The target is a bacterial nuclear transport factor 2 family protein.

Target sequence: MADDWVIVSWTGVSDKKQFLSFIESGDLTHSAMDMIAGTERVRIYGDTAILTGRVTNTAHYKGEEFPADEWTSDIFLKINGEWKCVLSHITPADKTKAN

Starting nanobody binder, numbered sequentially along the chain: QVQLQESGGGLVQAGGSLRLSCAVSGSLSTFATMDWYRQAPGKQRELVASLLLNYYAIYADSVKGRFTITRDNAKNTVYLQMNSLKPEDTAVYYCHAEADVDDDSDKEYDYWGQGTQVTVSS

The predicted pose of the binder on its target:
């Protein structure tokens, strides 16, 4: 993810430093997140890509498990020939529509 | 011009591990997705793992937790680490890449490798 990356959630906007600091204070991890097969949608507009899909993981924070099931929208820019994520927006998935 | 070449297949006992490699002759960073597919005899080709924009991984349910897709941009190579192999994983494994699509239709340009055989003995 880019240095100016932010993530938007129901709690507001967190920048890269705030998000990584939260991870370091707990055991929340992922450098690559798993997306549910068949939910992915990628659109490329020149040097911009928009990706949407449903992501699940189990975060560990201070010894507790926090399962997450979220729809995401991510914006990527091609910077120096590499796709870098610059914006993520997440919303909790409606678990009554799982599968 | 773009060529994908798989290697690392072979015969392995059930429970064993293999790492497949896919060498890319073009720049790896220009592809929106890099994937592994497999095809067993008499079956349709199926997605095994996908790496979207070098950011999200997608796995078929049958391999989740056992297989890991990664890439090394310096070596222009995509990997599939296969652990806890089962006889049902026996197939020809293909590397696949999708190039950028820059229009309103879901039109894609894609590239396939020649395949590498993986055989898992019981």
């Amino acid at each position: 993810m880019a240095d100016d990356w932010v993530i938007v959630s129901w709690t507001g906007v967190s920048d890269k430093k705030q998000f990584l600091s939260f991870i370091e204070s707990g055991d929340l991890t992922h450098s690559a997140m798993d997306m549910i097969a068949g939910t992915e949608r990628v659109r490329i507009y020149g040097d911009t890509a928009i990706l949407t899909g449903r992501v699940t993981n189990t975060a560990h924070y201070k010894g507790e498990e926090f399962p997450a099931d979220e729809w995401t929208s991510d914006i990527f820019l091609k910077i120096n020939g590499e796709w870098k994520c610059v914006l993520s927006h997440i919303t909790p998935a409606d678990k009554t529509k799982a599968n | 011009q773009v060529q994908l070449q798989e290697s690392g297949g072979g015969l392995v006992q059930a429970g064993g591990s293999l790492r497949l490699s896919c060498a890319v002759s073009g720049s790896l960073s220009t592809f929106a997705t890099m994937d592994w597919y497999r095809q067993a005899p008499g079956k349709q080709r199926e997605l095994v793992a996908s790496l979207l924009l070098n950011y999200y991984a997608i796995y078929a349910d049958s391999v989740k937790g056992r297989f890991t897709i990664t890439r090394d941009n310096a070596k222009n190579t995509v990997y599939l680490q296969m652990n806890s192999l089962k006889p049902e994983d026996t197939a020809v494994y293909y590397c696949h890449a999708e190039a950028d699509v820059d229009d309103d239709s879901d039109k894609e340009y894609d590239y396939w490798g020649q395949g590498t055989q993986v055989t898992v003995s019981s």

Every structure here, and every gain, loss or tie, is computed rather than measured.

Q: Binder A32 grazes target I44, and binder L52 rests on target E40 and L51. Is A32D+L52F a better binder than its parent, the starting design?

A: No, it is predicted to be far poorer, and we drop it. No reliable pose emerges, so we cannot tell whether the added charge or the added bulk is responsible.

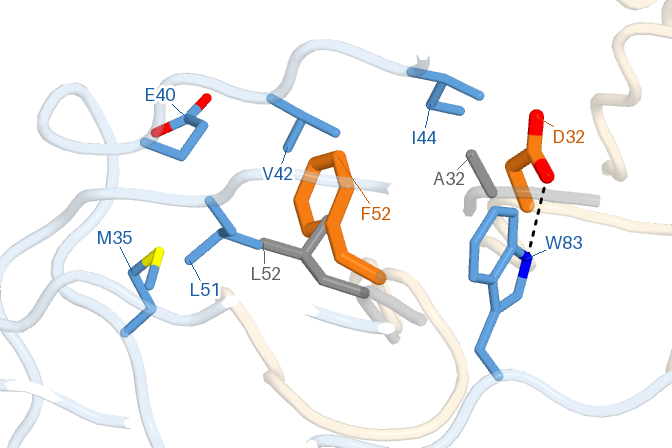
A32D+L52F near target E40, I44 and L51, with old side chains gray, new ones orange and target residues blue. In every panel, a dashed line is a polar contact in that particular model; the text goes by what most predictions agree on, which may be fewer bonds.

Q: Binder L53 sits against target A49, L51, F76 and W83. Binder Y56 contacts target M33, M35, L51 and V55 and hydrogen-bonds to D74. Does L53P+Y56F favour binding?

A: It strongly disfavours predicted binding and is discarded. The complex cannot be modelled confidently. Proline constrains the backbone and phenylalanine lacks the hydroxyl; either could matter.

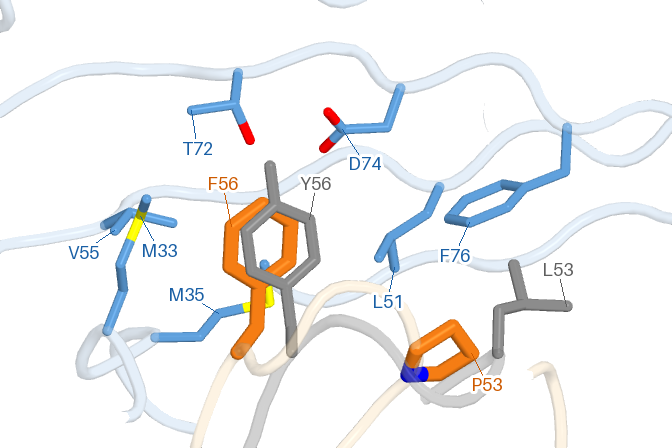
L53P+Y56F near target L51, D74 and F76.

Q: Binder Y59 leans on target D34, while binder D106 has no lasting contact. What should we expect from Y59L+D106K?

A: Essentially no effect on predicted binding, so the parent stays. Neither new residue holds the target, and binder A57 loses its backbone hydrogen bond to target M33. The tyrosine probably contributes little.

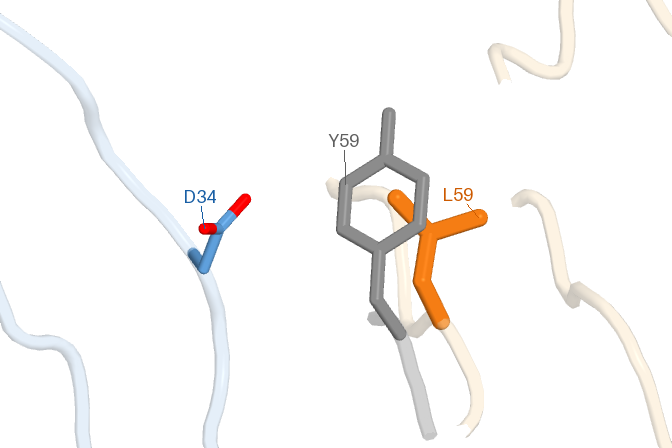
Y59L beside target D34.

Q: Binder S29 hydrogen-bonds to target G81's backbone and touches E82. Binder A57 pairs backbones with target M33 and M35. Is complex formation favoured by S29G+A57V?

A: It is modelled as unaffected, and we keep the parent. G29 only brushes the target, while V57 retains the bond to target M35 and touches D34. Small losses and gains may cancel.

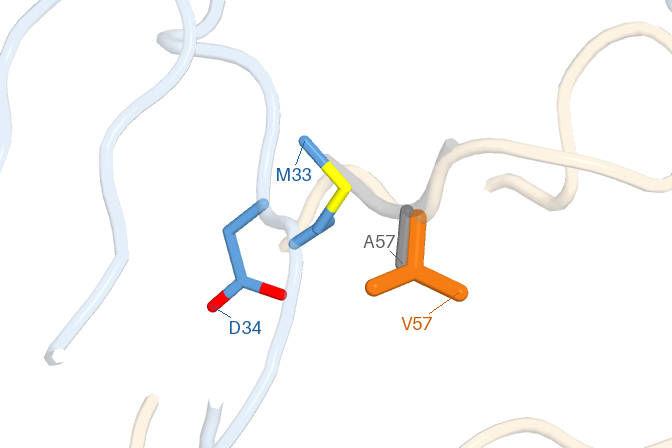
A57V beside target M33 and D34.

Q: Return to binder Y59, lying against target D34. Does Y59R bind more tightly?

A: Yes, binding is predicted to be tighter, and this becomes the parent. R59 forms a salt bridge with target D34. A positive charge likely suits that carboxylate better than tyrosine or leucine does.

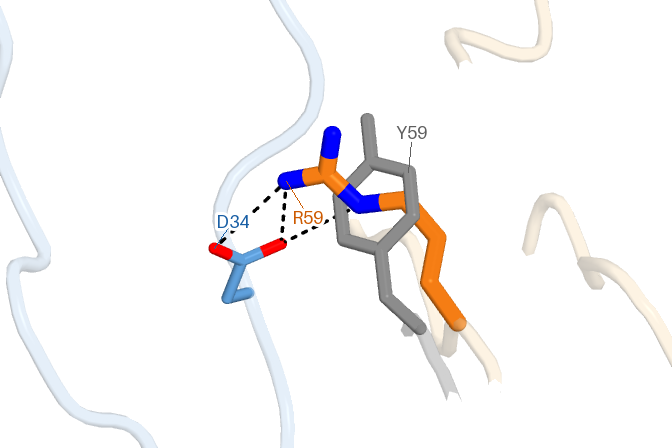
Y59R beside target D34.

Q: Binder N54 has no stable contact, and binder D102 skims target I44, Y45 and G46. Is N54L+D102S a better binder?

A: No, it is computed to be poorer and is set aside. L54 finds no partner, S102 settles on target Y45, and binder Y56 loses a contact with target T72. With small gains elsewhere, the contacts give no clear explanation.

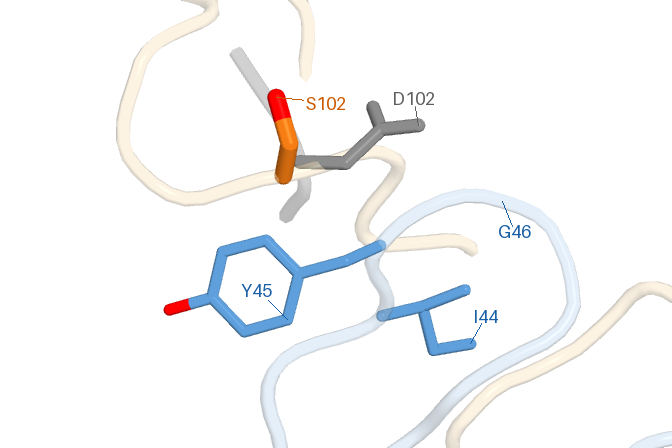
D102S near target I44, Y45 and G46.

Q: Binder S29 now only grazes target K78, G81 and W83, while binder L53 occupies its hydrophobic patch. Does S29A+L53I favour binding?

A: It disfavours binding in the model, so the parent stands. A29 grazes the same residues, but I53 keeps target F76 and W83 while losing A49 and L51. Isoleucine's earlier branch may fit poorly, though this round does not isolate it.

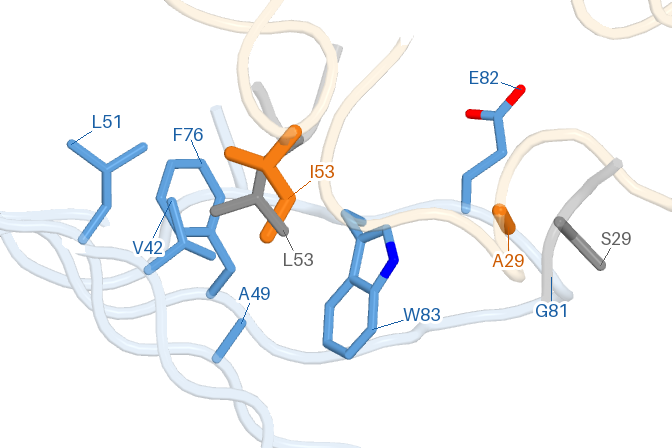
S29A+L53I near target A49, L51, F76, G81 and W83.

Q: Binder Y55 lies on target M33, F76 and C85, and binder Y56 bonds to target D74 amid hydrophobic neighbours. What is the expected effect of Y55R+Y56R?

A: Greatly diminished binding is expected, and we reject it. No trustworthy pose appears. Adjacent positive charges may be hard to accommodate on this largely nonpolar surface.

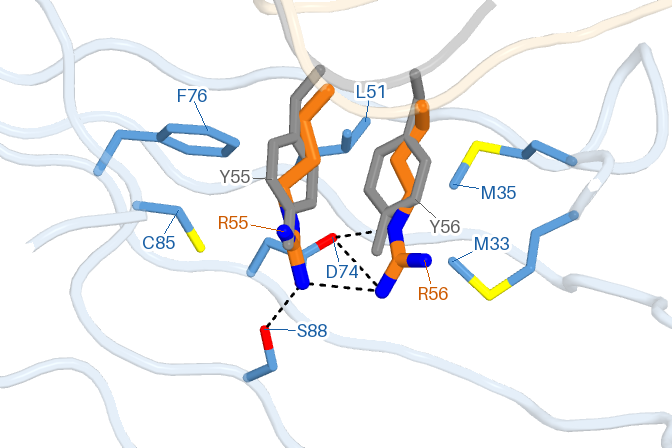
Y55R+Y56R near target M33, D74 and F76.

Q: Binder S29 is marginal, whereas binder Y56 touches target M33, M35, L51, V55, T72 and D74. Is complex formation favoured by S29E+Y56M?

A: The prediction is about level, so the parent remains. E29 makes no lasting contact. M56 loses the hydrogen bond but keeps target M35, L51 and V55, and binder K64 reaches target D34. Hydrophobic packing may matter more at 56 than the hydroxyl.

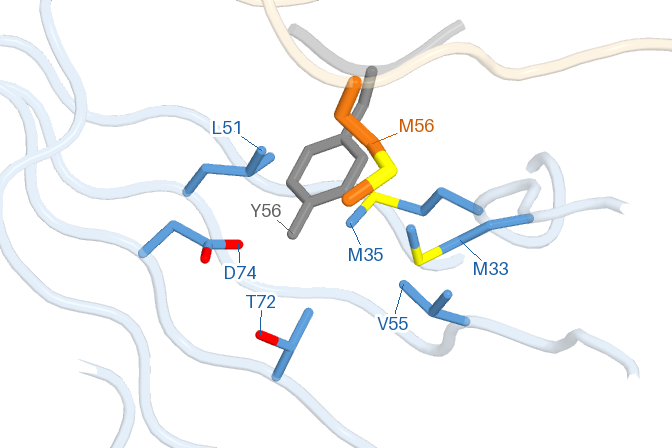
Y56M near target M35, L51, V55 and D74.

Q: Binder Y55 covers target M33, F76 and C85, and binder D106 stays clear of the target. Does Y55R+D106E bind more tightly?

A: Yes, according to the prediction, and both mutations enter the parent. R55 keeps that packing, adding a salt bridge to target D74 and a backbone hydrogen bond to M33. Binder D100 also regains a salt bridge with target K78. Since E106 makes no steady contact, arginine is the likelier cause, although it is not isolated. The earlier double arginine's trouble therefore probably involved Y56R.

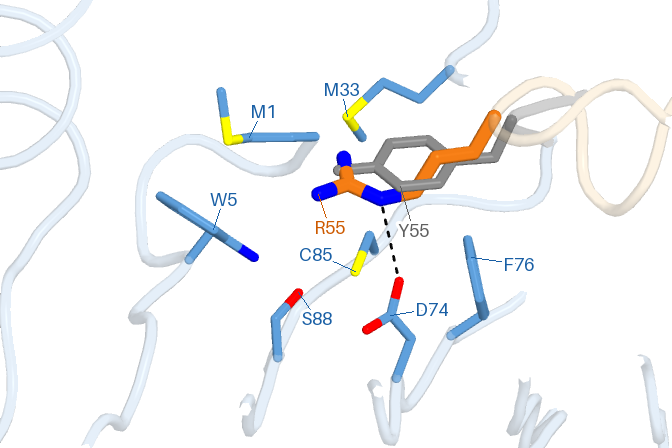
Y55R near target M33, D74, F76 and C85.

Q: Binder L53 still nestles against target A49, L51, F76 and W83. Is L53W a better binder?

A: No, it is predicted to be much poorer and is dropped. The pose moves, and W53 lands on target M35, E40, R41, V42 and L51. Tryptophan seems too large for leucine's site.

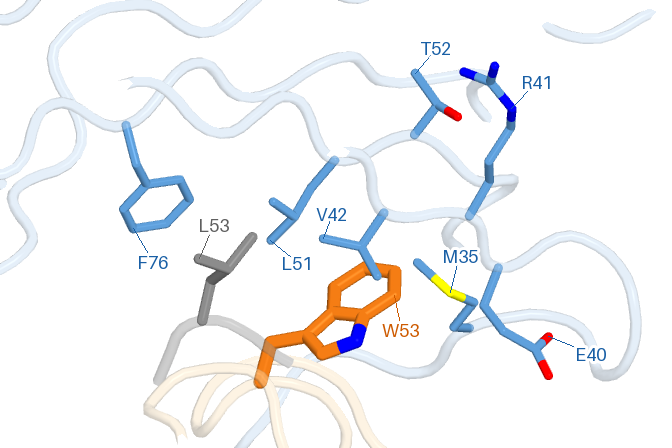
L53W near target M35, E40, V42 and L51.

Q: Binder I58 lies across target M35, A37 and E40. Does I58L favour binding?

A: It disfavours computed binding, so isoleucine stays. Leucine touches the same residues, leaving the loss unexplained by contacts. Isoleucine's shape may simply fit better.

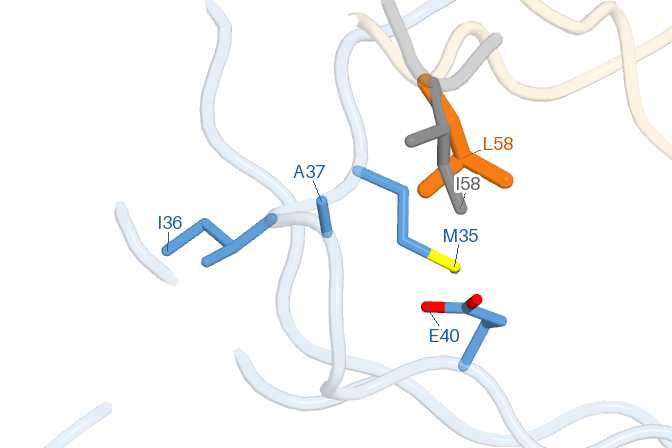
I58L near target M35, A37 and E40.

Q: Consider binder L53 again, on target A49, L51, F76 and W83. What should L53T do?

A: It is expected to diminish binding sharply, and we keep leucine. T53 scarcely reaches target L51 and F76; binder R55 loses target F76, and binder D100 its salt bridge. Threonine is probably too short and polar for this patch.

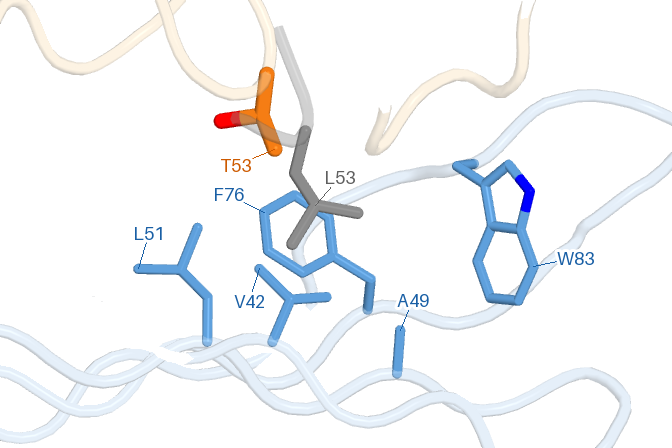
L53T near target A49, L51, F76 and W83.

Q: Binder A57 pairs backbones with target M33 and M35. Binder D100 touches target I44 and forms a salt bridge with K78. Is complex formation favoured by A57I+D100L?

A: It is disfavoured in the model, and neither mutation is kept. I57 preserves the backbone bonds and touches target A32. L100 retains target I44 but cannot pair with K78, a plausible but unproven cause.

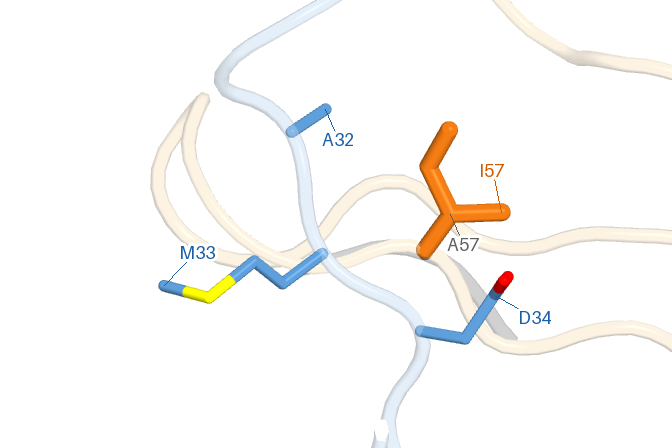
A57I near target A32, M33 and D34.

Q: Binder L28 brushes target G81, and binder I58 rests on target M35, A37 and E40. Does L28M+I58D bind more tightly?

A: No, predicted binding is far weaker, and the parent stands. M28 has no stable contact, while D58 puts negative charge beside target E40. Repulsion and lost packing probably outweigh new hydrogen bonds elsewhere.

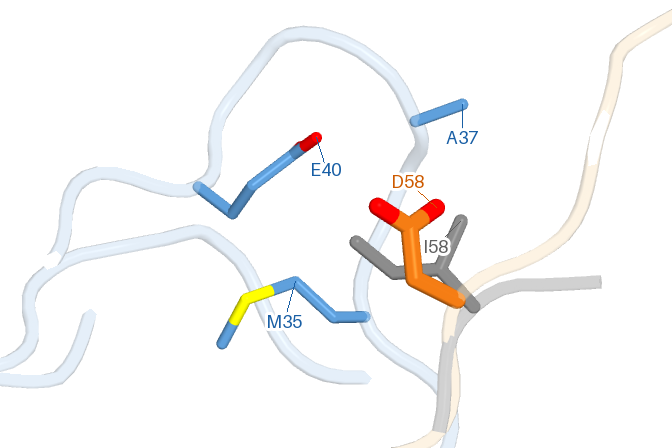
I58D near target M35, A37 and E40.

Q: Binder L52 contacts target E40 and L51, and binder Y56 bonds to target D74 beside M33, M35, L51 and V55. Is L52A+Y56R a better binder?

A: No, it is computed to be far poorer and is discarded. Again no dependable pose accompanies R56, though shrinking L52 could also contribute.

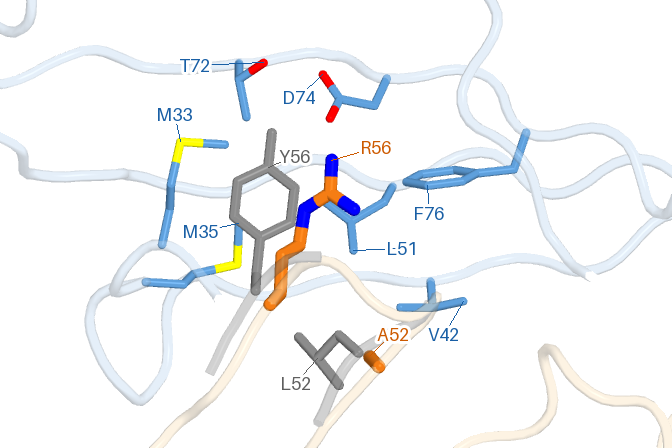
L52A+Y56R, overlaid on the earlier design's pose, near target M35, L51 and D74.

Q: Binder R55 packs against target M33, F76 and C85 and pairs with D74. Does R55G favour binding?

A: It heavily disfavours predicted binding, so arginine stays. G55 holds nothing, the pose slips, and binder L53 loses target A49 and L51. The long side chain apparently anchors the loop.

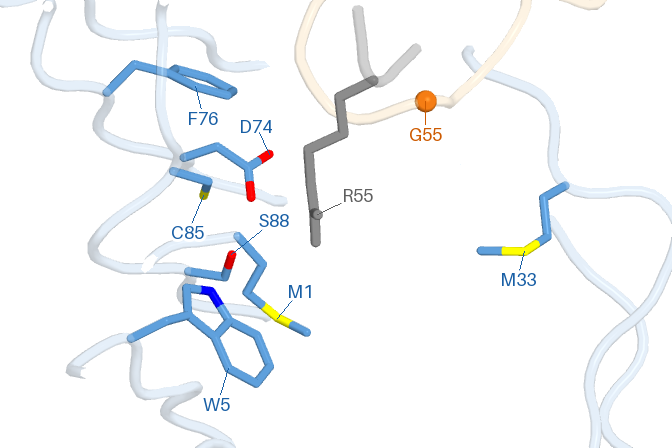
R55G near target M33, D74, F76 and C85.

Q: Binder R59 makes a salt bridge with target D34. What is the expected effect of R59N?

A: Much weaker binding is expected, and we keep arginine. N59 merely grazes target D34 and A37, while binder L53 and D100 also lose contacts. This supports a role for the charge at 59.

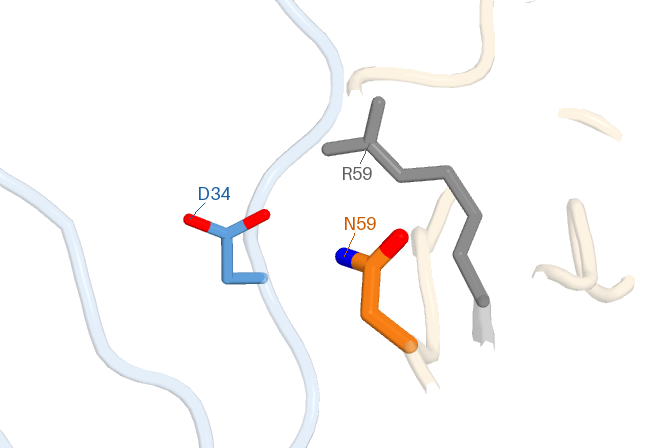
R59N beside target D34.

The best design is the round 10 parent, Y55R+Y59R+D106E. It is predicted to bind far better than the start, with moderate confidence in its interface.

Final sequence: QVQLQESGGGLVQAGGSLRLSCAVSGSLSTFATMDWYRQAPGKQRELVASLLLNRYAIRADSVKGRFTITRDNAKNTVYLQMNSLKPEDTAVYYCHAEADVDDDSEKEYDYWGQGTQVTVSS

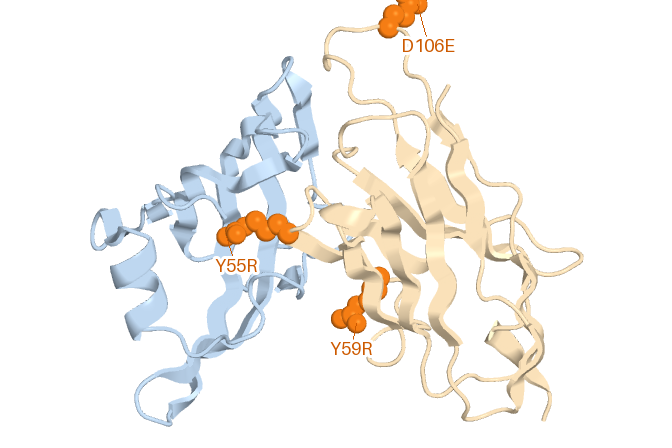
The final complex, with target pale blue, binder pale orange and side chains changed from the start as orange spheres.

What does this target want? The predictions favour an interface carried by the binder's CDR2: leucine at 53 on target A49, L51, F76 and W83, isoleucine at 58 beside target M35, and arginines at 55 and 59 facing target D74 and D34. Binder 56 appears to need hydrophobic packing, from tyrosine or perhaps methionine, while binder 57 contributes backbone hydrogen bonds.

They argue against enlarging or shrinking binder 53, or removing either arginine. Less certainly, because these mutations came in pairs, they discourage arginine at binder 56, an acid at binder 58 near target E40, replacing binder L52, and losing the salt bridge between binder D100 and target K78.